Walking through an antibody Fv against a bacterial PARP-type domain-containing protein, one round at a time

The target is a PARP-type domain-containing protein from a bacterium, and its sequence is: MALFFSGKTTCPLCGKMIEEGDAMVAFSAFLRSEHRLGRFSDAAFHESCFRASPEGAEAEALYAEWNAIWDARPRGVPWAEAEAWGKKANALFDEIAERADLPKPRTSDL

The starting binder is an antibody Fv, with heavy-chain residues marked H: and light-chain residues L:, each chain numbered sequentially from 1: VH: EVQLVESGGGLVQPGGSLRLSCAASGFTFSNYDMHWVRQAPGKGLEWVAVIIPRKGITAYADSVKGRFTISADTSKNTAYLQMNSLRAEDTAVYYCARPNFRGPDGLYYWGQGTLVTVSS VL: DIQMTQSPSSLSASVGDRVTITCRASQDVFNALAWYQQKPGKAPKLLIYSAQLLASGVPSRFSGSGSGTDFTLTISSLQPEDFATYYCQQYFNDPYTFGQGTKVEIK

Predicted complex (target, then binder):
Amino acid sequence: MALFFSGKTTCPLCGKMIEEGDAMVAFSAFLRSEHRLGRFSDAAFHESCFRASPEGAEAEALYAEWNAIWDARPRGVPWAEAEAWGKKANALFDEIAERADLPKPRTSDL
Amino acid sequence: EVQLVESGGGLVQPGGSLRLSCAASGFTFSNYDMHWVRQAPGKGLEWVAVIIPRKGITAYADSVKGRFTISADTSKNTAYLQMNSLRAEDTAVYYCARPNFRGPDGLYYWGQGTLVTVSS
Amino acid sequence: DIQMTQSPSSLSASVGDRVTITCRASQDVFNALAWYQQKPGKAPKLLIYSAQLLASGVPSRFSGSGSGTDFTLTISSLQPEDFATYYCQQYFNDPYTFGQGTKVEIK
Repeated sequence: MALFFSGKTTCPLCGKMIEEGDAMVAFSAFLRSEHRLGRFSDAAFHESCFRASPEGAEAEALYAEWNAIWDARPRGVPWAEAEAWGKKANALFDEIAERADLPKPRTSDL
Repeated sequence: EVQLVESGGGLVQPGGSLRLSCAASGFTFSNYDMHWVRQAPGKGLEWVAVIIPRKGITAYADSVKGRFTISADTSKNTAYLQMNSLRAEDTAVYYCARPNFRGPDGLYYWGQGTLVTVSS
Repeated sequence: DIQMTQSPSSLSASVGDRVTITCRASQDVFNALAWYQQKPGKAPKLLIYSAQLLASGVPSRFSGSGSGTDFTLTISSLQPEDFATYYCQQYFNDPYTFGQGTKVEIK
């Protein structure tokens, strides 16, 4: 929840600008745009719009899992240990992306 | 609005000490990694250190380990870089920076830098 | 430490040219790779993070590609304001490391 660019960010859910001082929810890029929940990736929303959205709670839960994986990144470790973690983390990121695409209704990118 | 302002640079003799400050505003300081990055005159960028206040984690470049200490005072929204045993090769503009997000990200917000000159 | 090697070290180009800069990591950094632009006397500006994602406020003529050890920054149609030095940086493992930079100059 740190992405704010005064006068440059439009909430995709209502089409209106997010103004300085507005309560907002923001996501870094954790999904592709074609995933079922992809519209929540790399985006910011008015908090009220986000909380009213049908899929917002699911997207938020997956994003929290995604951040928790990154937060577990080992620091100051030998390369082999870092590489092993990286492979495991990528597999977990892929599992999050799969869940963000499932169940697979016929979605249209808007 | 997010702002980072460095201060504390100046001229110091080899073997001396200096403390840099990075005053932050416009965000919850303890939620973000804070970094120091330096650039020697006419040279490229070199990452120096990070502090992750919410986890109490620090990490350093090999070139500064044992000589530099990064710290934070969350009540003042300020990160510090204590530089001891300074050498001529520490001469650089020192930037503080932070990522846009808590997760995987590059350094999106940068201060304007403060110059440290280590010379006899 | 993971070493980051950029190519070329400098290049000359004209407005409208397609510019490609490469960055190679000595070890796998997965997609934890950023690109920065820096103009003289200014702080660096983030262009690309996660190897291919455009930072907020960055024009769409900038793009990043690659993963693992080989990465590319592309400027599809060079503009006058794009003459600068460009750096790649890995943020996968400590210490974070930058490439040596690529200076893009007017031909």

Every structure and every binding outcome described here was computed, not measured.

The first round combined two mutations in CDR-H1, H:phenylalanine 27 to leucine and H:aspartate 33 to glutamate. The modelled interface improved, and the double mutant became the parent sequence. Neither original residue had a steady contact with the target. Leucine 27 did not gain one either, but H:Glu33 formed a salt bridge with the target's Arg75. Glutamate carries the same negative charge as aspartate on a longer side chain, which may be what let it engage the arginine. The backbone of H:Gly103 also gained a hydrogen bond to target Asn67, while H:Phe101 lost its packing against Phe27. Because the mutations came together, their shares cannot be separated.

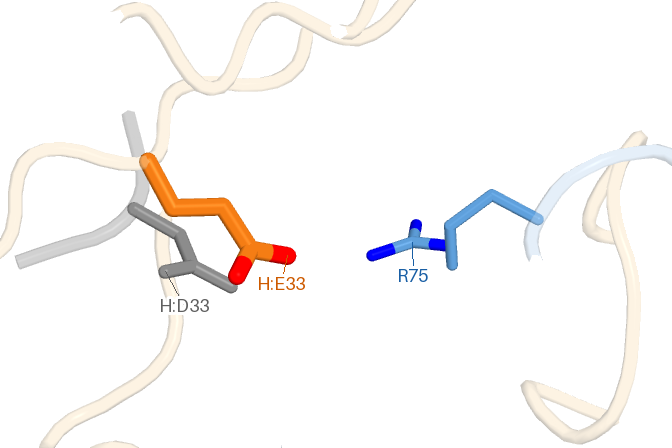
H:aspartate 33 to glutamate, with the old side chain in gray, the new one in orange and target residue Arg75 in blue. Dashes in these pictures mark polar contacts in a single prediction; some don't hold up in repeat predictions, and the text doesn't count them.

The second round changed one residue, H:glutamate 33 to histidine. It was predicted to weaken binding, so the parent sequence stayed as it was. Histidine had no steady contact where glutamate had paired with target Arg75. The pose also shifted, and H:Arg54 in CDR-H2 lost its salt bridge with target Asp71. New packing by H:Leu27 on Phe5 and H:Phe101 on Ala26 did not make up for this in the prediction. The likely reason is the loss of a negative charge facing a positive one.

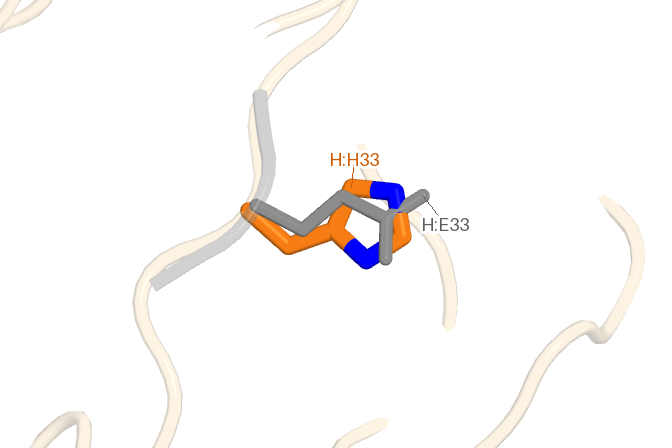
H:glutamate 33 to histidine, with no target residue close enough to be drawn.

The third round paired H:glutamate 33 to asparagine with H:phenylalanine 101 to tyrosine, the latter in CDR-H3. The pair underperformed the parent sequence in silico and was dropped. Asparagine is polar but uncharged, and the salt bridge to target Arg75 disappeared again. Tyrosine 101 moved from Met1, Ala2 and Ser28 to Leu3, Phe5 and Ala26, with a backbone hydrogen bond to Ser28. The pose shifted and H:Arg54 again lost Asp71. The missing charge at position 33 probably contributed, but the effect of tyrosine 101 cannot be isolated.

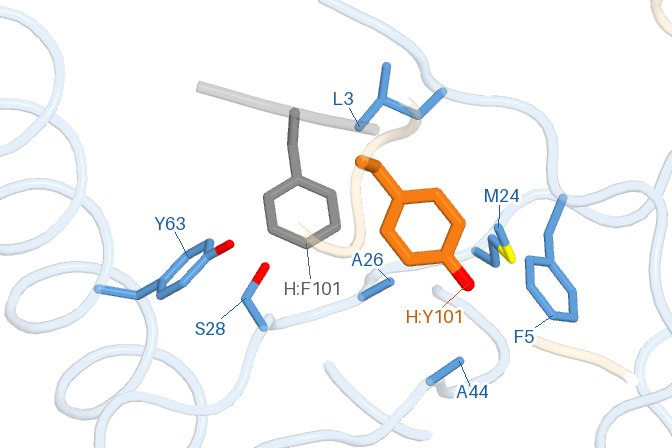
H:phenylalanine 101 to tyrosine, shown with target residues including Leu3, Phe5, Ala26 and Ser28.

The fourth round took L:glutamine 27 to phenylalanine in CDR-L1. The predicted effect was close to neutral, and the parent sequence was kept. Glutamine already packed against target Trp79; phenylalanine did the same and added contact with Glu83. An aromatic ring is at home beside a tryptophan, but a charged glutamate offers it less, which may be why the extra contact brought no clear gain.

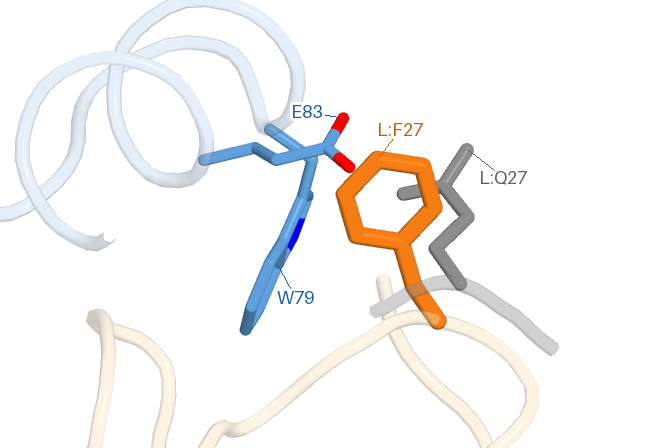
L:glutamine 27 to phenylalanine, shown with target residues Trp79 and Glu83.

The fifth round joined L:serine 56 to aspartate, in CDR-L2, with L:phenylalanine 92 to glutamine, in CDR-L3. The modelled interface deteriorated sharply, and neither mutation was carried forward. Serine 56 had only brushed target Phe4, and aspartate had no steady contact. Phenylalanine 92 had packed against Ala82, Trp85 and Gly86; glutamine kept only the backbone hydrogen bond to Arg73. Replacing an aromatic side chain with a polar one in this largely nonpolar spot is a plausible cause, though the pose shifted too and the two mutations were not tested apart.

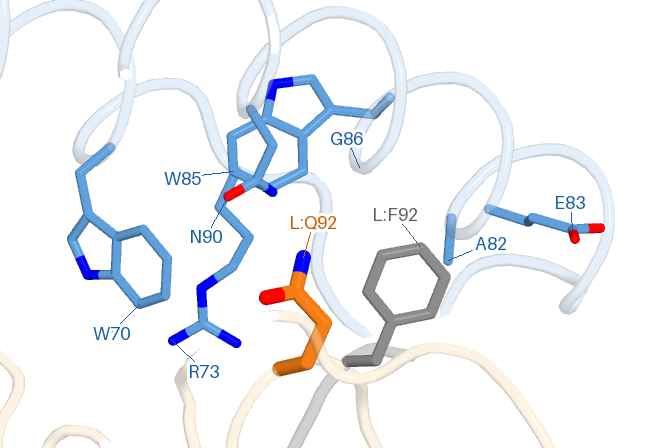
L:phenylalanine 92 to glutamine, shown with target residues including Arg73, Ala82, Trp85 and Gly86.

The sixth round combined H:glutamate 33 to arginine with L:phenylalanine 30 to tryptophan, the second in CDR-L1. The pair was predicted to be severely damaging, and the parent sequence stayed. In that parent, glutamate 33 paired with target Arg75, and phenylalanine 30 lay against Glu83, Gly86 and Lys87. The model did not place the variant reliably, so its new contacts cannot be read. Arginine would set a positive charge where one already sits on Arg75, a likely source of repulsion; what tryptophan did remains unknown.

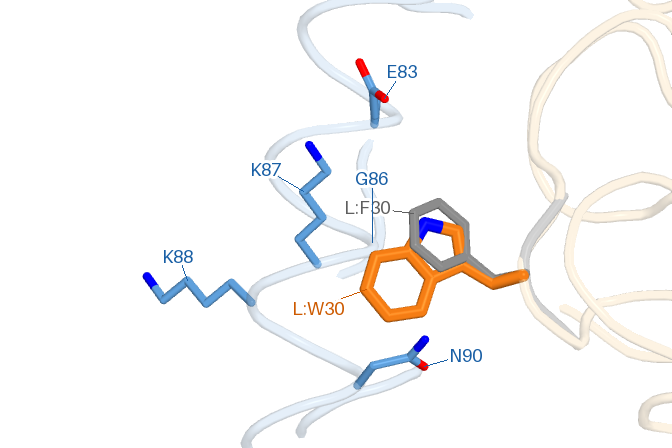
L:phenylalanine 30 to tryptophan, laid onto the earlier design's pose with target residues including Glu83, Gly86, Lys87 and Asn90.

The seventh round made H:isoleucine 57 to threonine, in CDR-H2, together with H:proline 104 to glycine, in CDR-H3. The pair outperformed the parent sequence in silico and replaced it. Yet the direct contacts shrank: threonine touched target Arg75 more lightly than isoleucine had, and glycine only grazed Trp66 and Trp70, where proline had packed. Nearby, H:Arg102 gained packing on Asn67 while the backbone of H:Gly103 lost its hydrogen bond there. These contacts do not explain the improvement, nor show which mutation mattered.

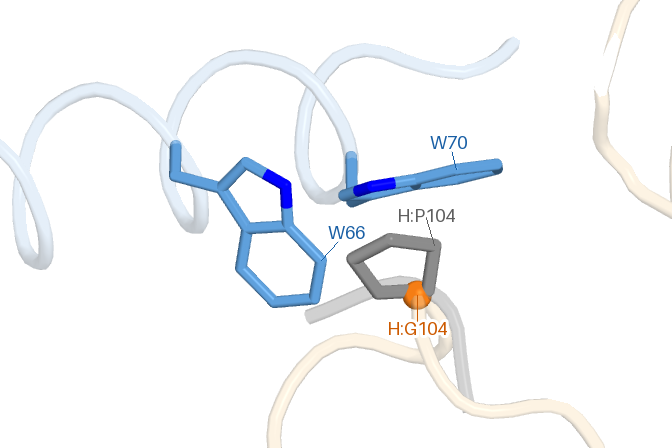
H:proline 104 to glycine, shown with target residues Trp66 and Trp70.

The eighth round brought back L:glutamine 27 to phenylalanine, now with L:phenylalanine 92 to methionine. The predicted effect was negative, and the parent sequence was retained. Phenylalanine 27 reached Trp79, Glu83, Gly86 and Lys87 on the target, but glutamine's hydrogen bond to Trp79 was gone. Methionine 92 kept packing on Trp85 and lost Ala82, Glu83 and Gly86, and the pose shifted. Since phenylalanine 27 alone had been nearly neutral in an earlier parent, the loss of the aromatic ring at 92 is the likelier cost, though not a proven one.

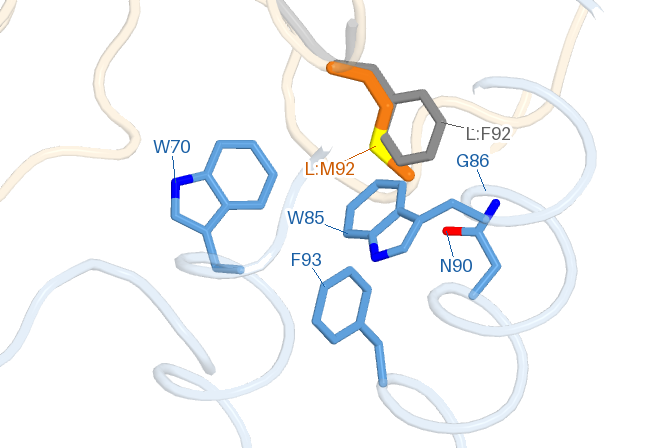
L:phenylalanine 92 to methionine, shown with target residues including Trp70, Trp85, Gly86 and Asn90.

The ninth round paired H:asparagine 100 to serine, in CDR-H3, with L:serine 56 to isoleucine. It was predicted to weaken binding, and the parent sequence did not change. Asparagine 100 had lightly touched target Met1, Leu3 and Ser28, whereas the smaller serine held no steady contact. Isoleucine 56 merely exchanged packing on Phe5 for packing on Phe4. The contacts lost at position 100 may have contributed, but they were slight and the pair leaves the cause open.

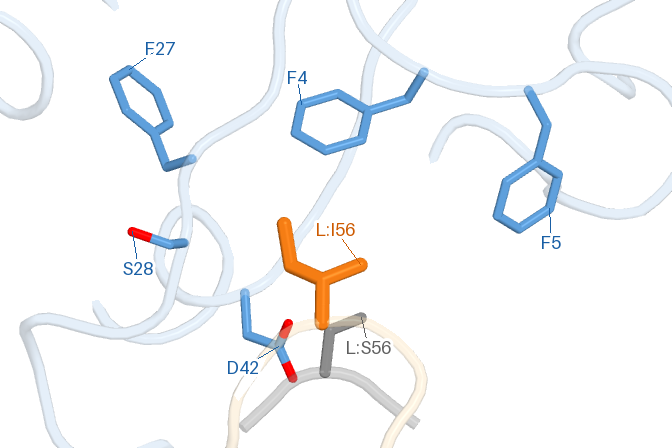
L:serine 56 to isoleucine, shown with target residues including Phe4, Phe5 and Asp42.

The tenth round changed L:alanine 32 to tyrosine in CDR-L1. This was predicted to be advantageous, and tyrosine 32 entered the parent sequence. Alanine had packed against target Trp70; tyrosine kept that contact and added a hydrogen bond to Asn90. Tyrosine has both an aromatic ring and a polar hydroxyl, which probably suits a site with a tryptophan beside an asparagine. L:Leu53 lost its packing on Ala29, evidently a tolerable price in the model. As a single mutation, this gain belongs to tyrosine 32 alone.

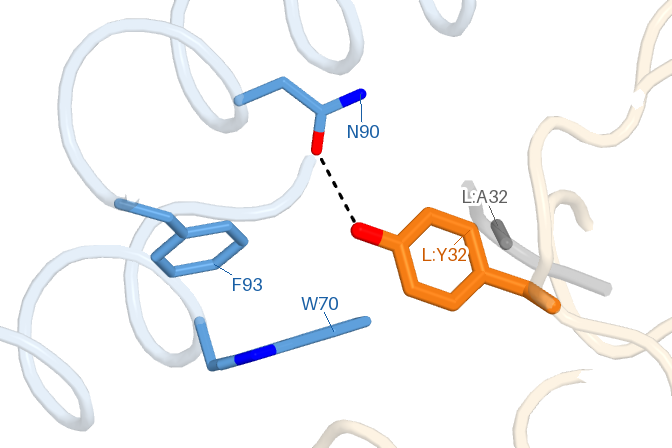
L:alanine 32 to tyrosine, shown with target residues Trp70, Asn90 and Phe93.

The eleventh round combined H:glycine 103 to leucine with L:serine 56 to arginine. The modelled interface deteriorated badly, so both were discarded. Leucine 103 packed against target Trp70, which glycine had only skimmed. Serine 56 had packed on Met1, while arginine made just a light contact with Asp42. Next door, H:Arg102 lost its salt bridge with Asp71 and settled against Ser28. Losing that pairing of opposite charges may have outweighed the added leucine contact, but the two mutations cannot be told apart.

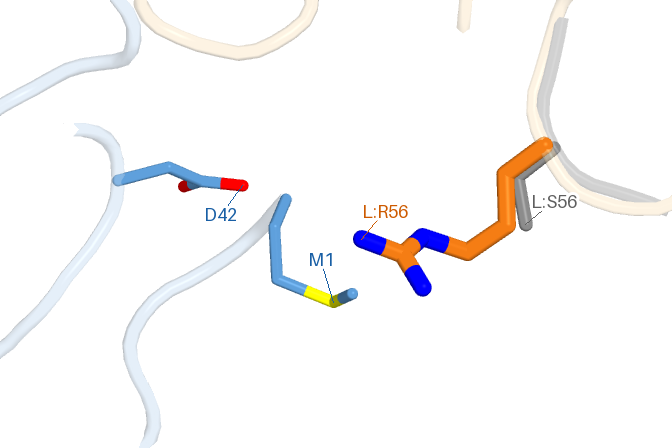
L:serine 56 to arginine, shown with target residues Met1 and Asp42.

The twelfth round placed two mutations in CDR-H3, H:asparagine 100 to leucine and H:glycine 103 to serine. Together they underperformed the parent sequence, which was kept. The side chain of asparagine 100 had hydrogen-bonded to the backbone of target Ala2; leucine instead packed on Phe4 and Phe5. Serine 103, like glycine, made only light contacts. Elsewhere, H:Glu33 lost Arg75 and H:Arg102 lost both Asn67 and Asp71. The loss of these polar and charged contacts probably outweighed leucine's new greasy ones.

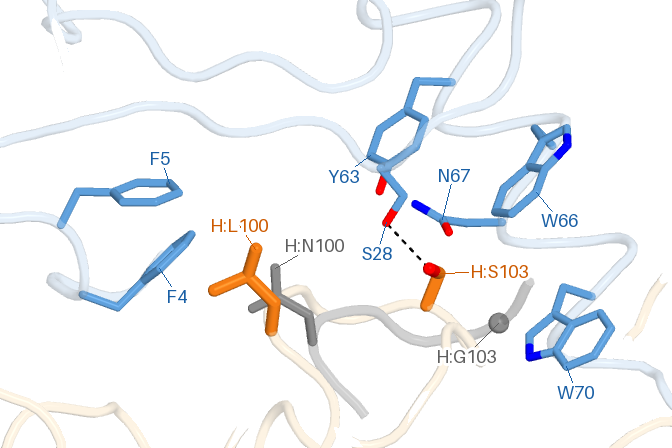
H:asparagine 100 to leucine and H:glycine 103 to serine, shown with target residues including Phe4, Phe5, Asn67 and Trp70.

The thirteenth round took H:phenylalanine 101 to alanine and H:tyrosine 109 to phenylalanine, both in CDR-H3. The predicted effect was negative, and the parent sequence stood. Phenylalanine 101 had packed against Ala2, Phe4, Ala26, Phe27 and Ser28 on the target; alanine kept only a faint touch on Ser28. Phenylalanine 109 held tyrosine's contact with Phe5 and added Phe4. The small alanine most likely left much of this nonpolar surface uncovered, although the pair was not split.

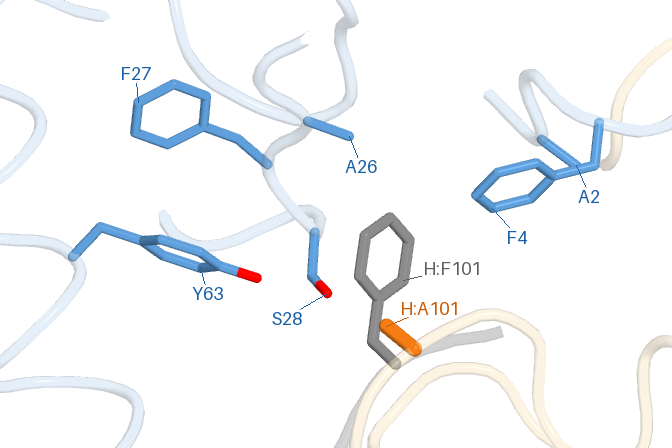
H:phenylalanine 101 to alanine, shown with target residues including Ala2, Phe4, Ala26 and Phe27.

The fourteenth round paired L:phenylalanine 30 to lysine with L:tyrosine 32 to tryptophan. It was predicted to be strongly damaging, and neither was kept. Lysine 30 formed a salt bridge with target Glu83 but gave up phenylalanine's packing on Gly86 and Lys87. Tryptophan 32 kept Trp70 and the hydrogen bond to Asn90, and added packing on Trp85. The pose shifted, with L:Phe92 moving from Trp85 to Trp79. The contacts do not account for so large a drop.

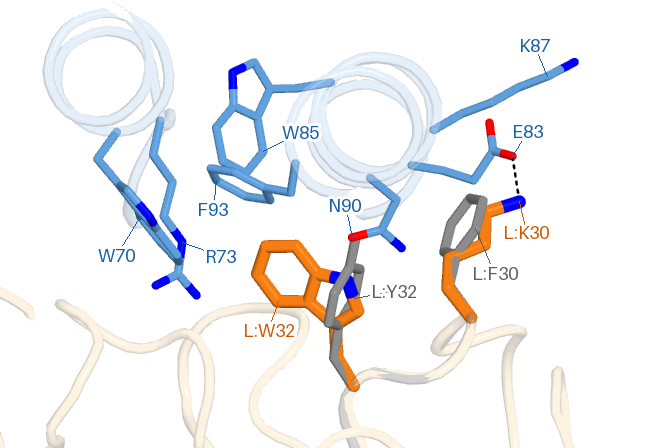
L:phenylalanine 30 to lysine and L:tyrosine 32 to tryptophan, shown with target residues including Trp70, Glu83, Trp85 and Asn90.

The fifteenth round changed L:tyrosine 96 to threonine in CDR-L3. It was predicted to weaken binding, and the parent sequence remained in place. Tyrosine 96 had hydrogen-bonded to target Arg73 and Arg75; threonine made no steady contact. Threonine also has a hydroxyl, but it is much the smaller residue and was probably too short to reach either arginine. L:Tyr49 gained packing on Ala29, which did not compensate in the prediction.

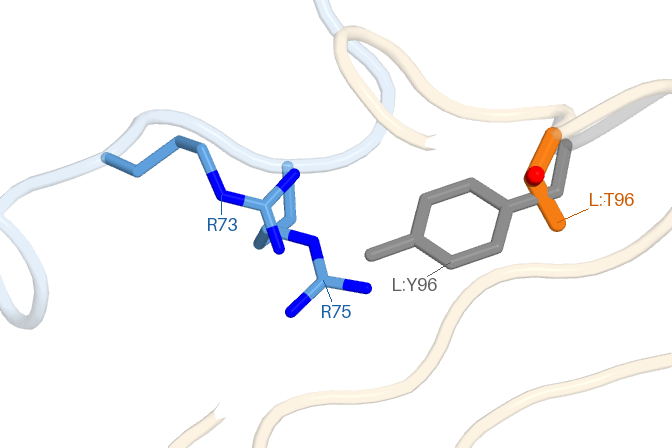
L:tyrosine 96 to threonine, shown with target residues Arg73 and Arg75.

The best design overall was therefore the parent from the tenth round, carrying H:Leu27, H:Glu33, H:Thr57, H:Gly104 and L:Tyr32, and it was predicted to bind far better than the starting Fv: VH: EVQLVESGGGLVQPGGSLRLSCAASGLTFSNYEMHWVRQAPGKGLEWVAVIIPRKGTTAYADSVKGRFTISADTSKNTAYLQMNSLRAEDTAVYYCARPNFRGGDGLYYWGQGTLVTVSS VL: DIQMTQSPSSLSASVGDRVTITCRASQDVFNYLAWYQQKPGKAPKLLIYSAQLLASGVPSRFSGSGSGTDFTLTISSLQPEDFATYYCQQYFNDPYTFGQGTKVEIK

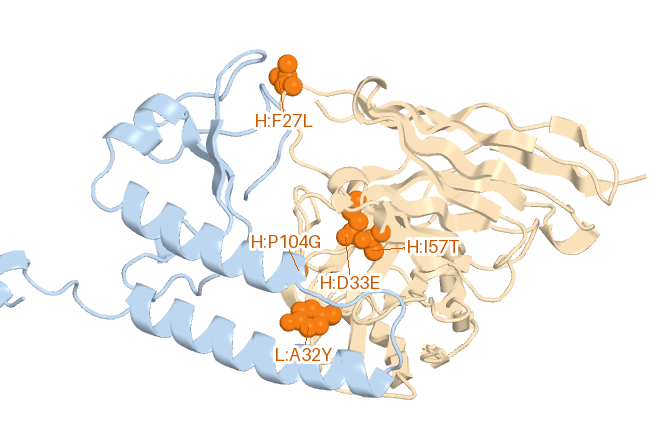
The whole final complex, with the target in pale blue, the binder in pale orange and the side chains that differ from the start as orange spheres.

Taken together, the predictions favor a binder that matches charge on the heavy chain and offers aromatic side chains on the light chain. At H:33 they favor glutamate, facing target Arg75; neutral histidine lost ground on its own, and asparagine and arginine did so in pairs. H:Arg102, never mutated, pairs with Asp71 in the final model, and that contact is worth protecting when its neighbors change. At H:101 a large aromatic residue seems to suit the nonpolar patch around Phe4, Ala26 and Phe27, with phenylalanine the safest choice so far. Asparagine at H:100 and glycine at H:103 are best left alone, though their replacements were tested only in combination.

On the light chain, tyrosine at 32 has the clearest support, since it gained on its own beside Trp70 and Asn90. Tyrosine at 96, which serves Arg73 and Arg75, also has single-mutation support. Phenylalanine at 92 appears to fit the pocket of Ala82, Trp85 and Gly86 better than glutamine or methionine, and phenylalanine at 30 is the prudent choice, both with the doubt that comes from paired mutations. Position 27 accepts glutamine or phenylalanine about equally. At L:56, aspartate, isoleucine and arginine all appeared in losing pairs, so serine is the cautious pick. What to avoid, on these predictions, is removing the negative charge opposite Arg75, trimming the large aromatics, or assuming that one new contact will repay a shifted pose. The gain from H:Thr57 and H:Gly104 is a reminder that contacts alone do not explain every result.